# Editing a nanobody against a putative bacterial transcriptional regulator

The target is a putative transcriptional regulator from bacteria.

Target sequence: MPIIVRLDVMLARRKVRSIELAQAIGISETNISLLKSGKVKAIRFSTLEAICRYLQCQPGDLLEYEPEEASSERPARSETVASG

Starting nanobody, numbered sequentially along the chain: QVQLQESGGGLVQPGGSLRLSCAASGSISSINTMGWYRQTPGNQRELVATITSGGTAFYADSLKGRFTISRENAENTVYLQMNSLKPEDTAIYYCKYLQIKGRYDADIYWGQGTQVTVSS

A model of the two together, with the target as the first chain:
């Protein structure tokens, strides 16, 4: 999907465990896990706002636009270290 | 660097109240979060409450209505008012200071912990 939710990155930067965020903003661990994995198709603005308030960040820190040609051309770095 | 000084723990009867305080000193950032976590033996620390430098408070869902977090920014001090205490609130309570140093960088500081014991 061209829009990616990067909750995992911001949780790491704020050193917040996902269960803590879930408890603080009142959403299920399942929904937090889906947000971390980027598998969600949608996010409510109210949920996005709660995350931003808790982590003290902007929606742009959580949302990333990745055009499909870029995602097909940018495999994980570790995949191509095979020169060795 | 940030130093944290906690106080206010102790022994209390069920239904009683305690007020925890934690003062932060040192290199205080304008954007930060202070809060309280608690831990029982054999378990991970769990959220109790946090409050941002802007005054937004968050609580663990099960504790809403009994605990109130507040802060005084002039003294960089956070308070946790704990009412209607129950034996299951018995734990070591830790102050946490989250210093936001930029869009992508933050540091965490923890207090030494203060014991809260609620016994009948």
């Amino acid at each position: 999907m061209p829009i990616i939710v990067r909750l995992d990155v911001m949780l790491a930067r704020r050193k917040v465990r996902s269960i803590e965020l879930a408890q603080a903003i009142g959403i299920s661990e399942t929904n937090i896990s889906l947000l971390k994995s980027g598998k969600v198709k949608a996010i409510r603005f109210s949920t996005l706002e709660a995350i931003c308030r808790y982590l003290q960040c902007q929606p742009g820190d959580l949302l990333e636009y990745e055009p499909e040609e870029a995602s097909s051309e940018r495999p994980a770095r570790s995949e191509t270290v095979a020169s060795g | 660097q940030v130093q944290l000084q906690e106080s206010g723990g102790g022994l209390v009867q069920p239904g009683g109240s305690l007020r925890l305080s934690c003062a932060a000193s040192g290199s205080i950032s304008s954007i930060n979060t202070m809060g309280w976590y608690r831990q029982t033996p054999g378990n991970q620390r769990e959220l109790v409450a946090t409050i941002t430098s802007g005054g937004t408070a968050f609580y663990a869902d099960s504790l809403k209505g009994r605990f109130t977090i507040s802060r005084e920014n002039a003294e960089n001090t956070v308070y946790l008012q704990m009412n209607s205490l129950k034996p299951e609130d018995t734990a070591i309570y830790y102050c946490k200071y989250l210093q936001i140093k930029g869009r992508y960088d933050a540091d965490i500081y923890w207090g030494q912990g203060t014991q809260v014991t609620v016994s009948s």

All structures and outcomes here come from a structural model, so they are plausible predictions that no measurement has confirmed.

## I100→M

I100, in the binder's CDR3 loop, rests against target R14 and Q56. What happens when a longer, unbranched methionine takes its place?

The mutant comes out behind in the prediction, and the starting design remains the running best. The model cannot place the mutant reliably, so its contacts are unknown. Isoleucine's stiffer, branched shape may suit this spot better.

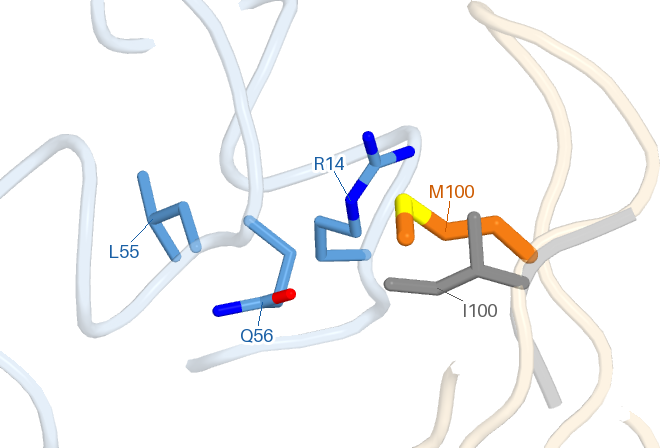
I100→M beside target R14, L55 and Q56, with the old side chain gray, the new one orange and target residues blue. Each close-up shows one of several predicted models, with close polar atoms joined by dashes; some don't hold up in repeat predictions, and the text doesn't count them.

## T50→M, T56→I, F58→S, R103→V

In CDR2, T50 grazes target Y54, T56 grazes target R53, and F58 lies against target A24, R53 and Y54. CDR3's R103 forms a salt bridge with target D61. How do methionine, isoleucine, serine and valine fare in their places?

Predicted affinity decreases, and the edits are dropped. No dependable binding arrangement emerges. Losing the ring or the salt bridge could be responsible, but the effects cannot be separated.

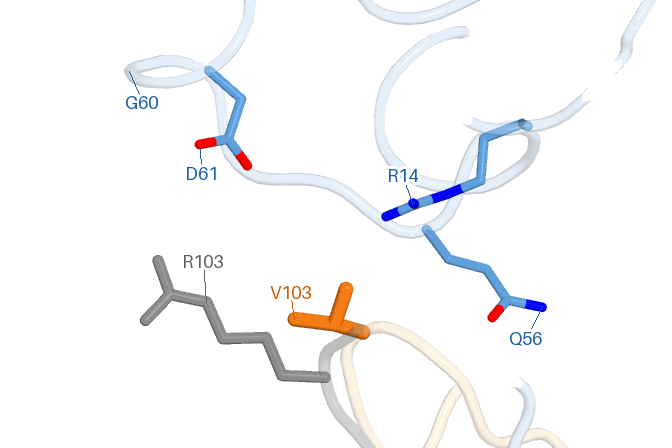
R103→V with target R14, Q56, G60 and D61.

## F58→L

Leucine keeps binder position 58 hydrophobic but removes the ring that meets target A24, R53 and Y54. What does that exchange do?

The predicted effect is negative, so F58 stays. The mutant's placement is uncertain, though a flat ring plausibly covers the target's tyrosine and arginine better than leucine can.

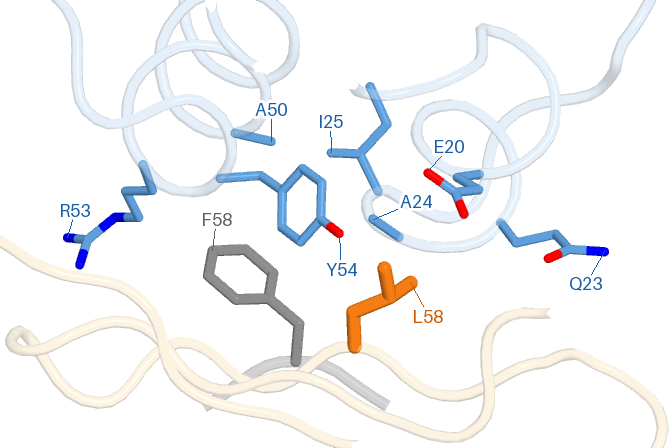
F58→L among target residues including A24, R53 and Y54.

## I31→K, T52→L, I100→A, K101→D

Target Q56 is brushed by I31 of CDR1 and met more fully by T52 of CDR2. In CDR3, I100 touches target R14 and Q56, while K101 has no lasting partner. What follows from changing charges at 31 and 101, enlarging 52 and shrinking 100?

This combination is predicted to diminish binding and is set aside, with no trustworthy contacts to inspect. Alanine may leave a gap beside target R14, although any of the edits could contribute.

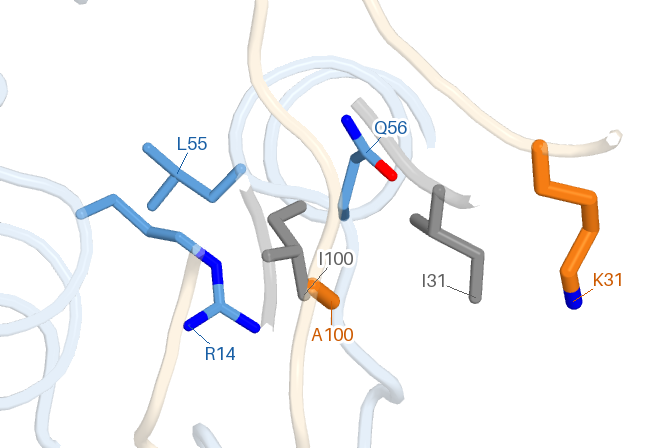
I100→A and I31→K with target R14, L55 and Q56.

## T33→V

CDR1's T33 hydrogen-bonds to target Q56. Valine has nearly the same shape, with a methyl in place of the hydroxyl. Does the difference matter?

The mutant falls behind in the prediction, and T33 is retained. Its binding geometry is unresolved. One reading is that valine gives up the hydrogen bond without reaching any new surface in return.

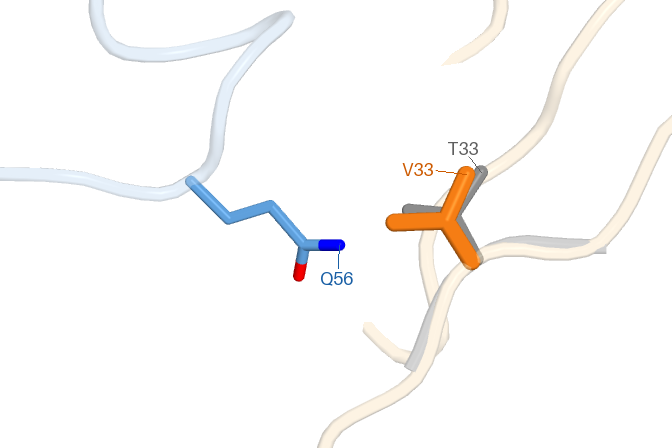
T33→V beside target Q56, with the mutant laid onto the earlier design's pose.

## I100→S, Y104→E, D107→E, I108→E

Along CDR3, I100 meets target R14 and Q56, and Y104 leans on target R13. Binder I108 contacts target K15, which binder D107 only skims. How does a more polar, more acidic loop do against this basic stretch?

Predicted affinity drops, leaving the running best unchanged. The model settles on no clear complex. Complementary charge may be too little compensation for the nonpolar surface removed.

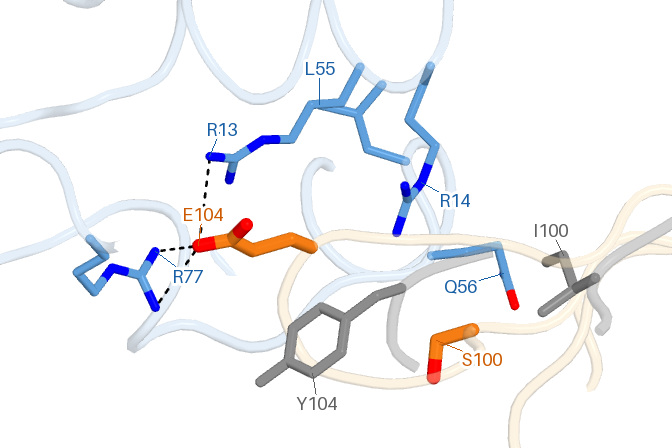
Y104→E and I100→S with target residues including R13, R14 and Q56.

## I100→T

Threonine branches like isoleucine but is smaller and polar. What does it do at binder position 100, next to target R14 and Q56?

The edit is predicted to diminish binding and is discarded. Its contacts cannot be read with confidence. Taken with the methionine result, this suggests that the position needs both isoleucine's shape and its nonpolar bulk.

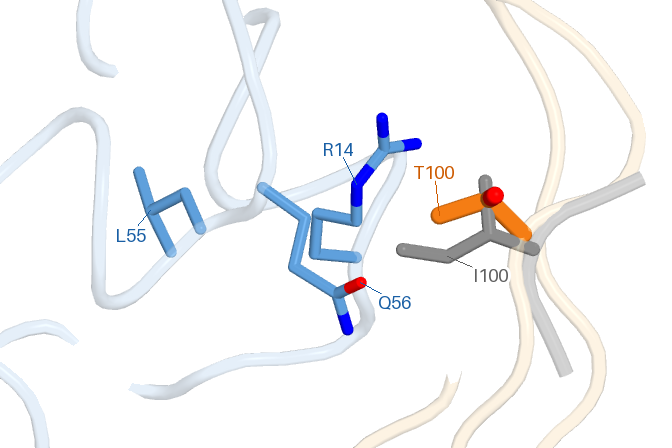
I100→T with target R14, L55 and Q56.

## F58→I

What if the binder's F58, lying against target A24, R53 and Y54, becomes isoleucine, which branches close to the backbone?

The predicted effect is negative, and phenylalanine is kept. Like leucine, isoleucine yields no reliable placement, which suggests that being hydrophobic is not enough here.

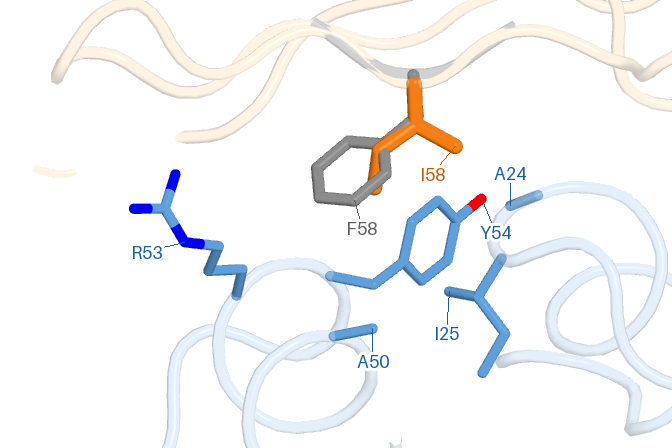
F58→I laid onto the earlier design's pose, near target residues including A24, R53 and Y54.

## I31→K, T52→V, S53→L, Y104→L

Binder T52 sits against target Q56, which binder I31 and CDR2's S53 touch lightly. Binder Y104 meets target R13. What comes of a lysine at 31 and aliphatic side chains at the others?

The prediction is about level, so the starting design stands. Binder K31 and V52 both contact target Q56, while L53 finds no steady partner. Binder L104 lies against target R13 and D61 and makes a backbone hydrogen bond to target R14. These positions seem tolerant, though gains and losses could be cancelling.

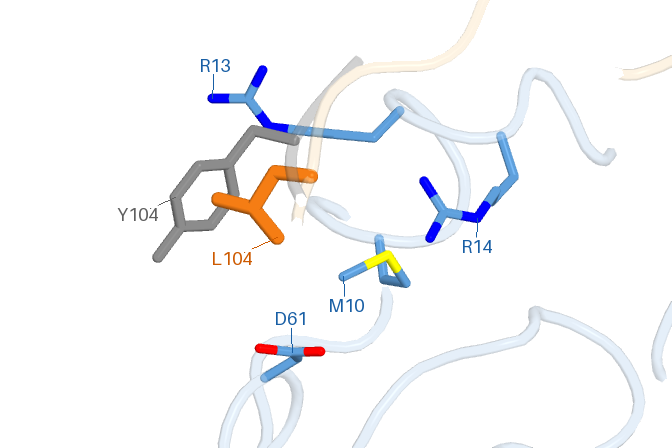
Y104→L with target M10, R13, R14 and D61.

## I31→K, T52→L, L98→S, I108→T

Binder I31 skims target Q56 and binder T52 rests on it. In CDR3, L98 grazes target R14 and I108 lies along target K15. What happens when the first pair become lysine and leucine, and the second pair turn small and polar?

Predicted affinity is essentially unchanged, and the edits are not adopted. Binder L52 still meets target Q56, K31 and S98 lack stable contacts, and T108 just reaches target K15. Backbone hydrogen bonds appear from binder Y104 to target R14 and from binder A106 to target R13, perhaps offsetting the one lost between binder N32 and target Q56.

Since I31→K and T52→L are tolerated here, their earlier setback more likely came from I100→A or K101→D.

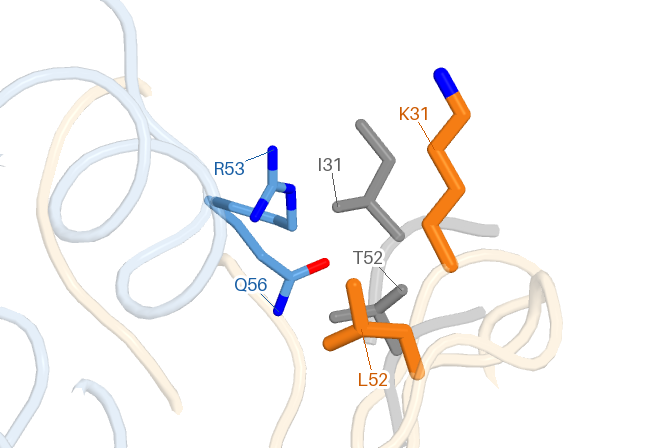
T52→L and I31→K with target R53 and Q56.

## T56→D

CDR2's T56 makes only glancing contact with target R53. What does a negatively charged aspartate do there?

Predicted affinity increases greatly, and this mutant becomes the running best. Binder D56 forms a salt bridge with target R53. The gain belongs to this edit alone, probably because it turns a marginal contact into a pairing of opposite charges.

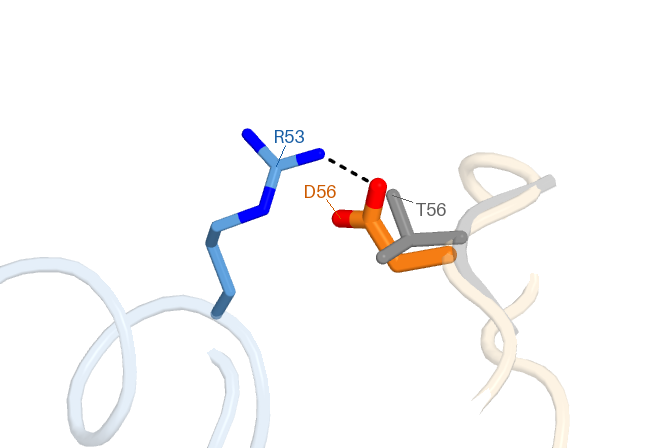
T56→D beside target R53.

## N32→V, S53→D, D56→E, L98→V

CDR1's N32 makes a backbone hydrogen bond to target Q56, which binder S53 brushes. Binder D56 pairs with target R53, and binder L98 now rests on target R14. How do two valines, an added acid and a longer acid at 56 fare?

The mutant comes out far behind in the prediction and is dropped. It has no dependable structure to explain why. Glutamate may misalign the salt bridge, but the other edits are also candidates.

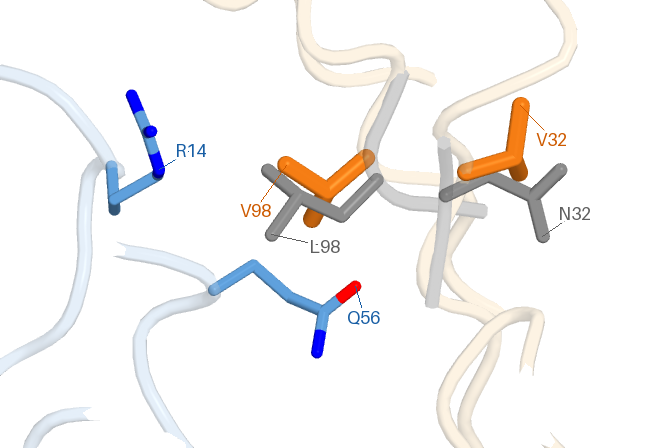
N32→V and L98→V with target R14 and Q56.

## T33→I, K96→R, L98→D, Y104→F

Binder T33 hydrogen-bonds to target Q56. In CDR3, K96 skims target K15 and E20, L98 meets target R14, and Y104 meets target R13. What results from making 33 and 104 less polar, with arginine at 96 and aspartate at 98?

Together the edits are predicted to boost binding, and all join D56 in the running best. Binder I33 nestles against target L55 and Q56, and R96 hydrogen-bonds to the backbone of target R14 and K15. Binder F104 covers target V9, M10 and R13 and makes a backbone hydrogen bond to target R14, while binder D98 has no steady partner.

Elsewhere, binder Q44, T50 and R103 gain contacts with target R17, Y54 and D61, respectively. Binder I31 and N32 lose their contacts with target Q56, and binder A106 loses its bond to target K15.

Wider nonpolar contact and arginine's hydrogen bonds may explain the gain, and isoleucine may reach surface that valine at 33 cannot. No single edit can be credited, however.

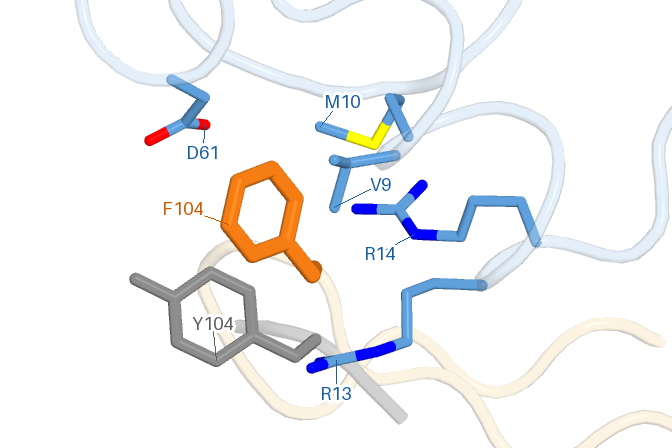
Y104→F with target V9, M10, R13, R14 and D61.

## T52→I, I100→L, F104→P, I108→L

Binder T52 contacts target Q56, I100 contacts target R14, and I108 grazes target R14 and K15. Binder F104 spans target V9, M10 and R13, with a backbone bond to target R14. What do three aliphatic replacements and a proline bring?

The predicted effect is strongly negative, so none is kept, and the new contacts are uncertain. Proline removes both the aromatic ring and the backbone NH, and position 100 already appears sensitive, so either change could be costly.

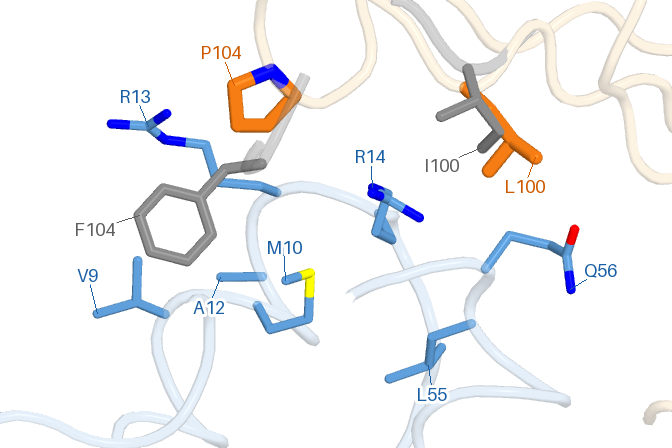
I100→L and F104→P laid onto the earlier design's pose, near target residues including V9, M10, R13 and R14.

## I33→V, T50→I, F58→W, D105→E

Binder I33 touches target L55 and Q56, T50 touches target Y54, and F58 touches target R53 and Y54. CDR3's D105 forms a salt bridge with target R13. What if 33 shrinks while the others grow?

Predicted affinity decreases sharply, and the running best holds. Binder V33 keeps target Q56 but loses L55, while binder E105 gives up the salt bridge and merely brushes target R14. Binder I50 still meets target Y54, and W58 covers target A24, R53 and Y54.

Binder F104 gains target D61, but binder L47 leaves target A24, and binder R103 loses its bonds to target R14 and E64. The broken charge pairs may outweigh any added surface, though no edit is isolated.

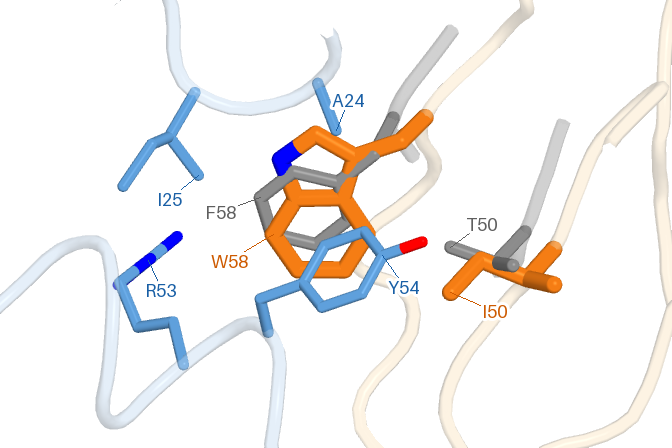
F58→W and T50→I with target A24, I25, R53 and Y54.

## T50→K

CDR2's T50 sits against target Y54. How does a long, positively charged lysine compare?

It comes out behind in the prediction, so T50 stays. Binder K50 keeps the contact with target Y54 and adds a hydrogen bond to its backbone. However, binder L47, R103 and F104 lose contacts with target A24, E64 and V9, respectively. The longer side chain may shift the whole interface, costing more than the local bond gains.

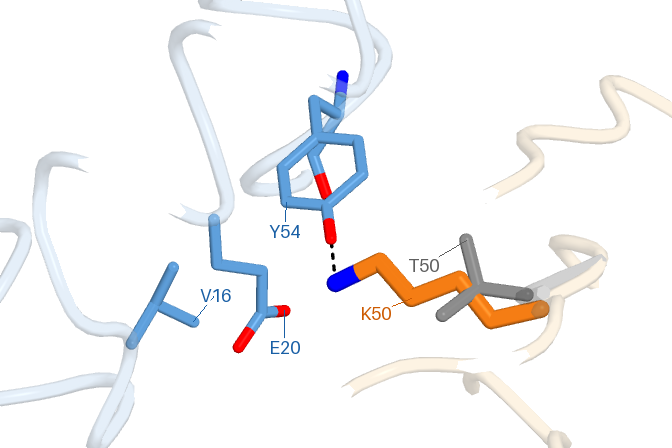
T50→K with target V16, E20 and Y54.

## The overall best design

The best design carries T33→I, T56→D, K96→R, L98→D and Y104→F. It comes out far ahead of the start in the prediction, and its interface is modelled with moderate confidence.

Final sequence: QVQLQESGGGLVQPGGSLRLSCAASGSISSINIMGWYRQTPGNQRELVATITSGGDAFYADSLKGRFTISRENAENTVYLQMNSLKPEDTAIYYCRYDQIKGRFDADIYWGQGTQVTVSS

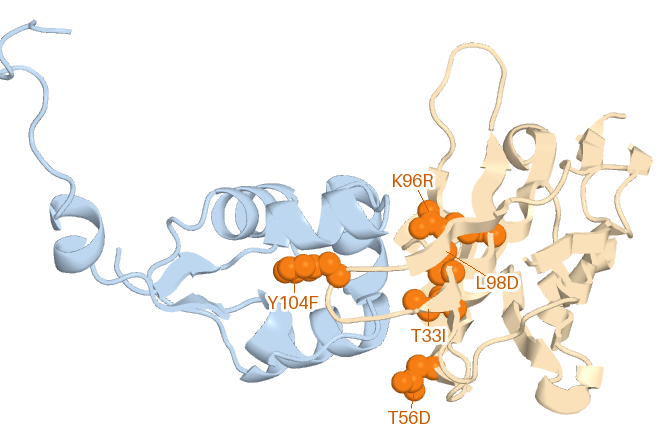
The whole final complex, with the target pale blue, the binder pale orange and side chains that differ from the start as orange spheres.

## What this target wants from a binder

The predictions most clearly favor aspartate at binder position 56, paired with target R53. They also favor phenylalanine at 58, against target R53 and Y54, and isoleucine at 100, against target R14. At 50, beside target Y54, compact threonine is preferred to lysine.

Supported only as a group are binder I33 against target L55 and Q56, R96 bonding to the target backbone, and F104 over target V9, M10 and R13. The modelled interface also has salt bridges from binder R103 and D105 to target E64 and R13, respectively. In the unedited framework, Y37 bonds to target E20, Q44 bonds to target R17, and L47 lies against target E20 and A24.

The predictions argue against aliphatic replacements at binder position 58, any of the tested replacements at 100, and valine at 33. With less certainty, they also disfavor proline at 104, longer acids at 56 or 105, and trading CDR3's nonpolar contacts wholesale for negative charge.